Our target is a YrhB domain-containing protein from Vibrio campbellii: MTAITYDEAHQIALGYLVQQNCEFELVLVDDKTMTLEFGWAFFYTTKIYQETQNFRYMLGGNAPIIIDNVNGAITVTGTAEPLEYYIEEYRTSRNKI

Our starting binder is a nanobody, numbered sequentially rather than by an antibody scheme: QVQLVESGGGLAKPGGSLRLSCVATGTIVSRSHIGWYRQAPGKDRELVAEIILNGNLNYADSVKGRFTISRDDAKNAVYLQMSDLKSEDTAVYYCNIVVVHHEGYSDSYTEYWGQGTRVTVSS

A model of the two together, with the target as the first chain:
């Protein structure tokens, strides 16, 4: 049962970015957003990197976040493995609940 | 495997000109952040000129109006046209290419450096 719309999930993701006490303004990279059967994976970076494309402003450790389409729960993925690994890990853990 | 091969260095007189070339294999120059750096004896390596991914050009103040960075997408090459050379321009010049990786979850980058080409400006 899907209880959260994309627009609601997008607002949740924006809220997450505001809470990330970062020196630079953070923005969602909407073109990269993945739609999944259990929610969405949202990507983000600094506004200045997106605008300038200067690698010196590239954000490190900005793993995408998964937002569940039933309860809006936020899960932070990682940077050590391909994204598909974290998506499958979440899928497996979600099915047990 | 990315490889950068620089050429075009050498001896020049003050007021002269040289054109440095950097030919890349294993990457696409037009989709990369590209630059020229130099290192004079006893000094740190410094940025000379660069083309940022969005196409904007940056130059060190010491070379503005005298040097021009450019690229040739068909030849996959980067150039530095050096004019009105001064003794202070004597250095080893390095080609630098930064490849941004957009695969997967997050952007990252890898820097590649050429072997360097020596420029000597002497009267």
């Amino acid at each position: 049962m899907t209880a959260i719309t994309y627009d609601e999930a997008h607002q949740i993701a924006l809220g997450y970015l505001v809470q990330q006490n970062c020196e630079f303004e953070l923005v969602l990279v909407d073109d990269k957003t993945m739609t999944l059967e259990f929610g969405w994976a949202f990507f983000y970076t600094t506004k200045i990197y997106q605008e300038t494309q200067n690698f010196r402003y590239m954000l490190g450790g900005n793993a995408p976040i998964i937002i569940d389409n039933v309860n809006g729960a936020i899960t932070v993925t990682g940077t050590a493995e391909p994204l598909e690994y974290y998506i499958e890990e979440y899928r497996t853990s979600r099915n047990k609940i | 495997q990315v490889q950068l091969v620089e050429s075009g260095g050498g001896l020049a007189k003050p007021g002269g000109s040289l054109r440095l070339s950097c030919v890349a294999t294993g990457t696409i120059v037009s989709r990369s952040h590209i630059g020229w750096y130099r290192q004079a004896p006893g000094k740190d390596r410094e940025l000379v000129a660069e083309i940022i991914l969005n196409g904007n050009l940056n130059y060190a103040d010491s070379v503005k109006g005298r040097f021009t960075i450019s690229r040739d997408d068909a030849k996959n090459a980067v150039y530095l046209q050096m004019s009105d050379l001064k003794s202070e321009d004597t250095a080893v010049y390095y080609c630098n290419i930064v490849v941004v990786h957009h695969e997967g979850y997050s952007d990252s980058y890898t820097e590649y450096w050429g072997q360097g080409t020596r420029v000597t400006v002497s009267s």

The site includes a helical stretch of the target, bearing Tyr49, Phe55 and Arg56, and the loop that follows. The binder's His33 and Val98 rest against target Phe55, while its Tyr37 and Glu50 hold target Arg56. Its third binding loop, CDR3, reaches across target Met58 and Asn62 to Leu83. All structures and binding effects here are computed, and none has been tested experimentally.

Carrying Leu53 to Phe and Asn54 to Leu, both in CDR2, the binder is predicted to bind worse than the starting design. Both original residues lie against target Gln53, and the asparagine hydrogen bonds to the backbone of target Thr52. A leucine side chain cannot make that bond, but this design has no reliable placement on the target, so the cause stays open.

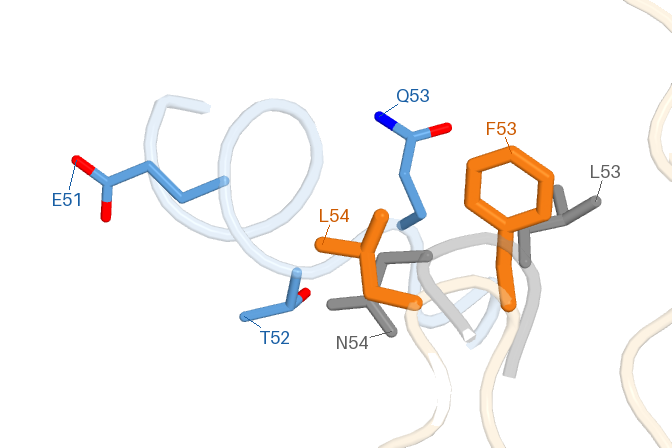
Leu53 to Phe and Asn54 to Leu near target Thr52 and Gln53, with old side chains gray, new ones orange and target residues blue. Dashes in these pictures mark polar contacts in a single prediction; only those that persist from model to model count as bonds in the text.

His102 to Asp, in CDR3, improves predicted binding over the start. The histidine only grazes target Lys32 and Tyr49, whereas the aspartate hydrogen bonds to Tyr49 and makes a backbone hydrogen bond with Lys32. Binder Asp107 releases those partners and bonds to target Thr45 and Asn62, so the two aspartates seem to divide the polar work. We keep Asp102.

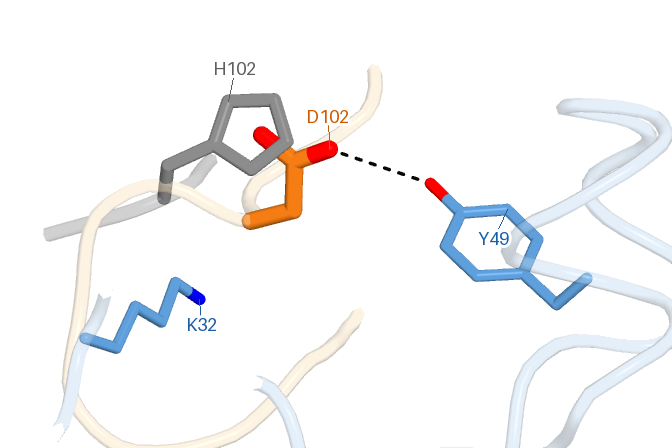
His102 to Asp beside target Lys32 and Tyr49.

With Ser106 to Tyr, also in CDR3, modeled binding comes out stronger than for the best design so far. The serine rests on target Asn62, while the tyrosine reaches target Thr79 too. Binder Tyr105 leaves Thr79 for target Phe43. The ring plausibly helps by spanning two target loops, and we keep it.

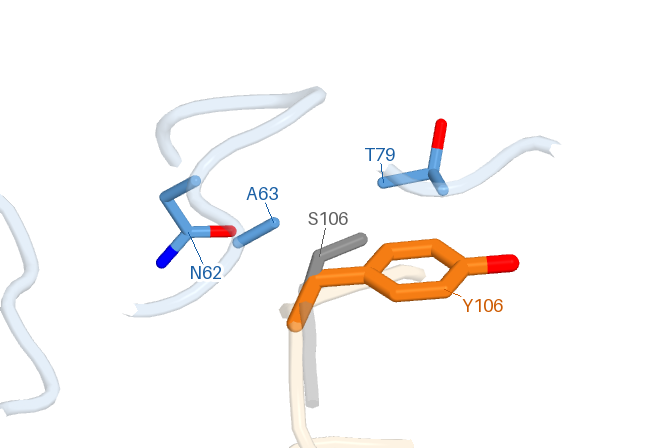
Ser106 to Tyr beside target Asn62, Ala63 and Thr79.

Carrying Ser108 to Thr in CDR3, the binder is expected to bind far worse. Either residue only brushes target Met58. Binder Asn54 trades a backbone hydrogen bond with target Gln53 for contact with Thr52, but that hardly explains so large a drop.

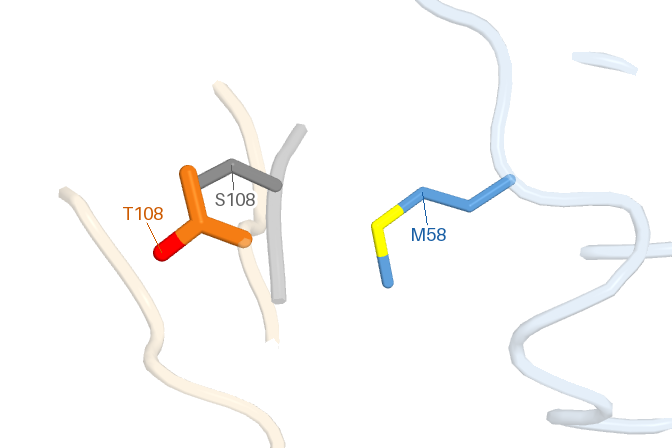
Ser108 to Thr beside target Met58.

Set against the best design so far, His33 to Phe in CDR1 plus Leu53 to Pro in CDR2 is predicted to be equivalent. The phenylalanine retains target Phe55 and adds target Asn54. The proline loses leucine's light touch on target Gln53, and binder Asn54 loses its backbone bond there. Gains and losses may cancel, and we adopt neither substitution.

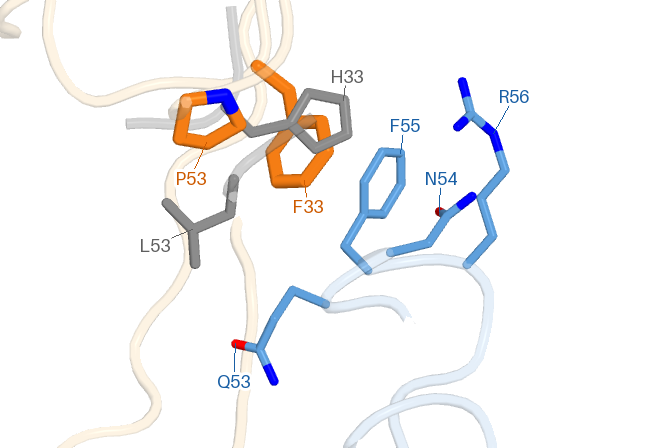
His33 to Phe and Leu53 to Pro near target Gln53, Asn54 and Phe55.

With Leu53 to Pro and Ser108 to Thr, computed binding comes out weaker. Here proline sits more firmly on target Gln53 than leucine does, and position 108 still skims target Met58. However, binder Asn54 and Tyr105 lose hydrogen bonds to target Gln53 and Glu81, respectively, which may outweigh the added contact.

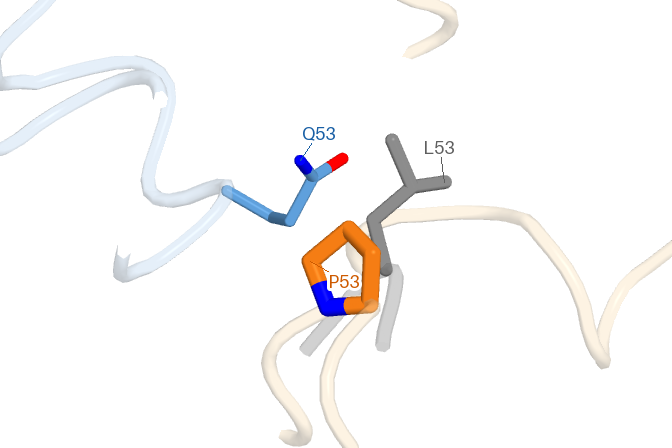
Leu53 to Pro beside target Gln53.

Carrying Gly104 to Ala in CDR3, the binder is predicted to bind like the best design so far. Glycine's backbone hydrogen bond with target Lys32 fades to a light contact, and binder Asp102 releases target Tyr49. New bonds from binder Tyr105 and Asp107 to the target backbone may compensate. The alanine is not carried forward.

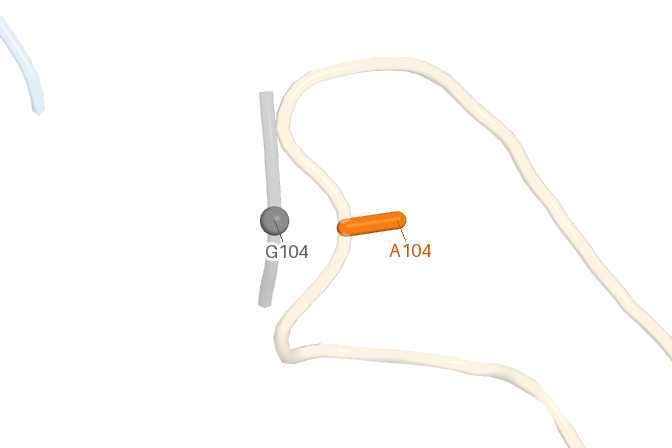
Gly104 to Ala, with no target residue close enough to draw.

For Glu50 to Ser, in CDR2, the prediction is far worse binding. The glutamate forms a salt bridge with target Arg56, while the short, neutral serine finds no lasting partner. Losing that charge pair is the likely cause.

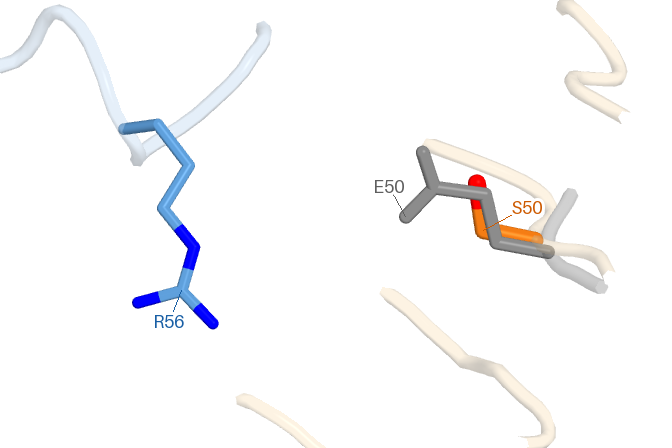
Glu50 to Ser beside target Arg56.

With His33 to Phe and Ser108 to Thr, modeled binding comes out weaker. The phenylalanine extends from target Phe55 onto target Gln53 and Asn54, while threonine, like serine, scarcely meets target Met58. Backbone hydrogen bonds with target Gln53 and Lys32 disappear, though this pairing cannot tell us which substitution is responsible.

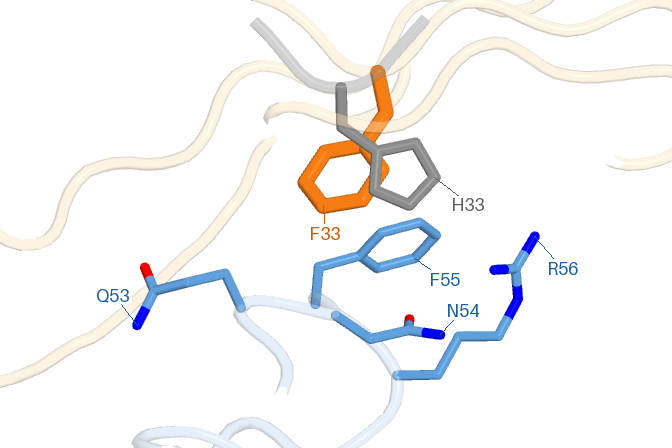
His33 to Phe near target Gln53, Asn54 and Phe55.

Glu103 to Asp plus Tyr105 to Phe, both in CDR3, leaves predicted binding about level, and we keep neither. Either acid only grazes target Lys32. Without its hydroxyl, ring 105 loses its bond to the backbone of target Glu81. It also leaves target Phe43 and Pro64 but stays against Pro82 and Leu83, suggesting that this nonpolar contact is the part that matters.

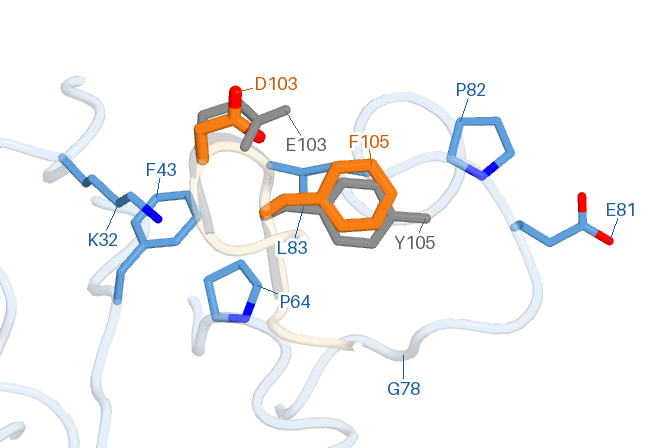
Glu103 to Asp and Tyr105 to Phe with target Lys32, Phe43, Pro64, Glu81, Pro82 and Leu83.

Carrying Glu50 to Tyr and Tyr106 to Phe, the binder is expected to bind far worse. The original residues engage target Arg56, Asn62 and Thr79, but the new complex is too uncertain to read. Removing the negative charge opposite Arg56 is a reasonable suspect, given what serine does there.

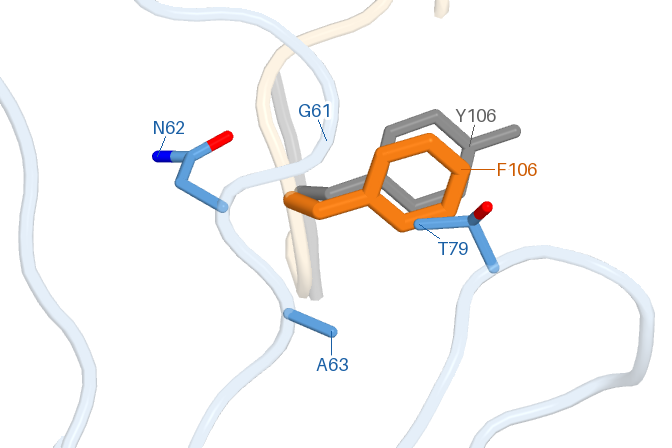
Tyr106 to Phe near target Asn62 and Thr79.

With Ser108 to Asn, computed binding comes out weaker. Contact with target Met58 remains marginal, and binder Tyr109 even gains contact with that methionine, so the interface offers little explanation. Perhaps CDR3 needs a small residue here to hold its shape.

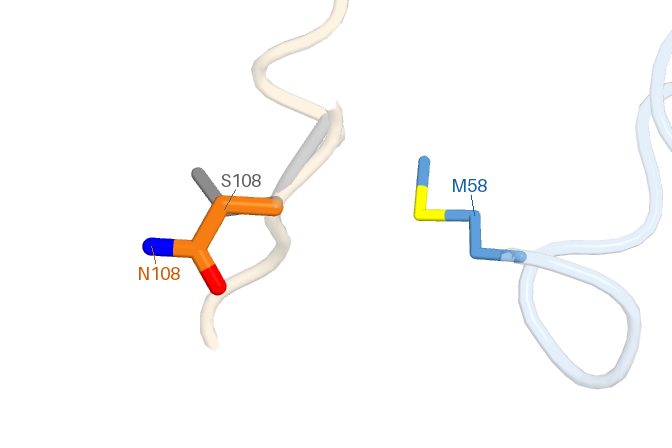
Ser108 to Asn beside target Met58.

Carrying Asn54 to His in CDR2 and Asp107 to Met in CDR3, the binder is predicted to bind far worse. The asparagine engages target Gln53, and the aspartate hydrogen bonds to target Thr45 and Asn62. Nonpolar methionine probably suits that network poorly, but we have no trustworthy structure and cannot separate the two effects.

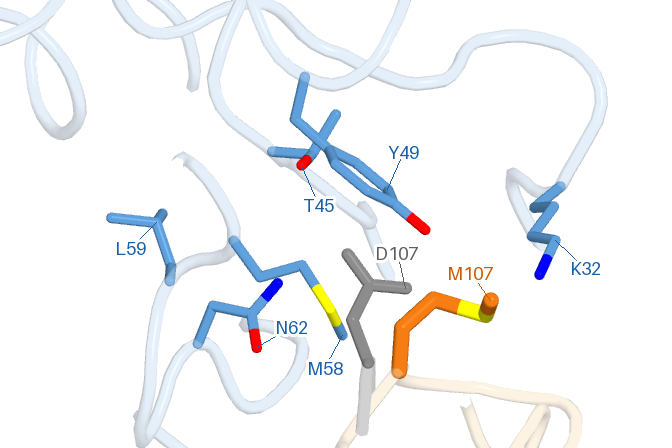
Asp107 to Met near target Thr45, Met58 and Asn62.

Compared with the best design so far, His101 to Asn plus Gly104 to Arg, both in CDR3, gives better predicted binding. Neither new residue holds on to the target, nor does the histidine, and glycine's bond with target Lys32 is lost. Binder Tyr105 and Asp107 gain bonds to the backbone of target Gly78 and Leu59, and binder Tyr109 settles against target Met58. Yet Ala104 brings those same gains without benefit, so the contacts leave the result largely unexplained. We keep both substitutions.

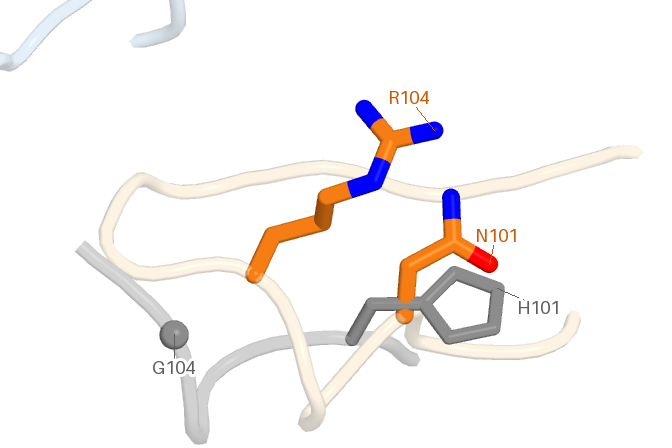
His101 to Asn and Gly104 to Arg, with no target residue close enough to draw.

With His33 to Phe alone, modeled binding comes out weaker than for that new best design. The ring again adds target Gln53 and Asn54 to its contact with Phe55, while binder Asn54 stops resting against Gln53. Touching more of the target need not help.

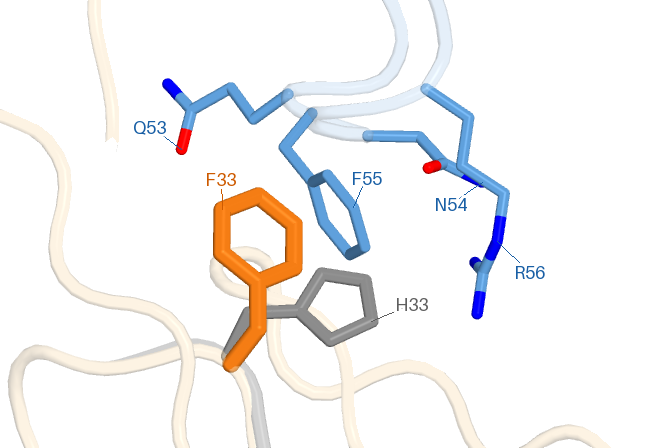
His33 to Phe beside target Gln53 through Arg56.

Carrying Ser108 to Thr on this same background, the binder is predicted to bind worse. Its touch on target Met58 stays faint, while binder Asp107 exchanges its bond to the backbone of target Leu59 for contact with Tyr49. The extra bulk may disturb the loop.

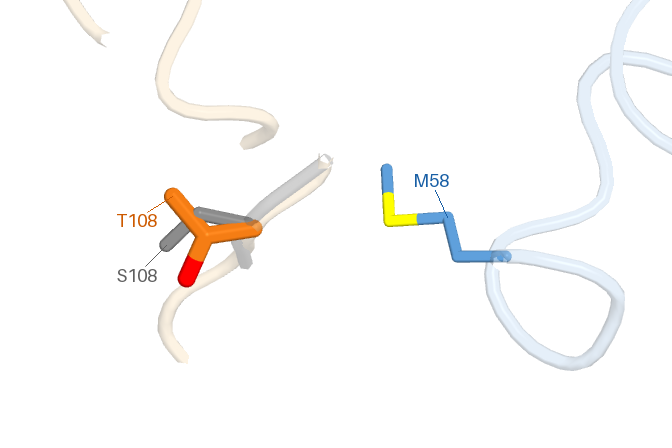
Ser108 to Thr near target Met58.

The best design overall combines His101 to Asn, His102 to Asp, Gly104 to Arg and Ser106 to Tyr: QVQLVESGGGLAKPGGSLRLSCVATGTIVSRSHIGWYRQAPGKDRELVAEIILNGNLNYADSVKGRFTISRDDAKNAVYLQMSDLKSEDTAVYYCNIVVVNDERYYDSYTEYWGQGTRVTVSS

It is predicted to bind far better than the start, with moderate confidence in the modeled interface.

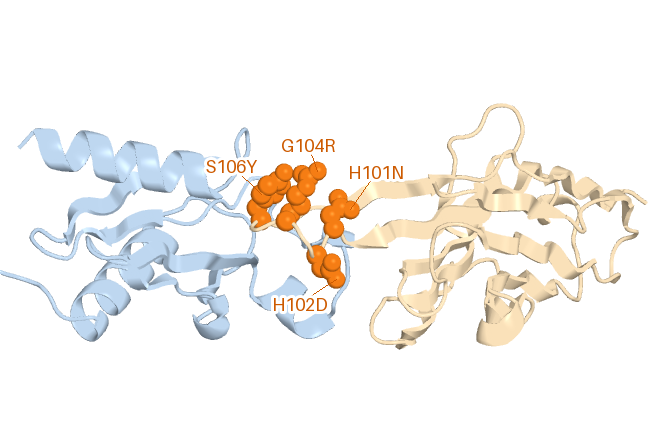
The final complex, with the target pale blue, the binder pale orange and substituted side chains as orange spheres.

So what does this target want? The predictions favor acidic binder residues at its polar groups: Glu50 opposite target Arg56, aspartate at 102, and probably Asp107 against target Thr45 and Asn62. They favor tyrosine at 106, spanning target Asn62 and Thr79, and an aromatic ring at 105 on target Pro82 and Leu83, where the hydroxyl appears dispensable. Binder Tyr37 also bonds to Arg56, and binder Val98, Val100 and Tyr109 cover target Phe55 and Met58, though these positions are never varied. Binder Asn101 and Arg104 are supported only as a pair. The predictions argue against removing the charge at 50, enlarging Ser108 or changing His33 to Phe on its own, and, less certainly, against replacing the binder's Asn54.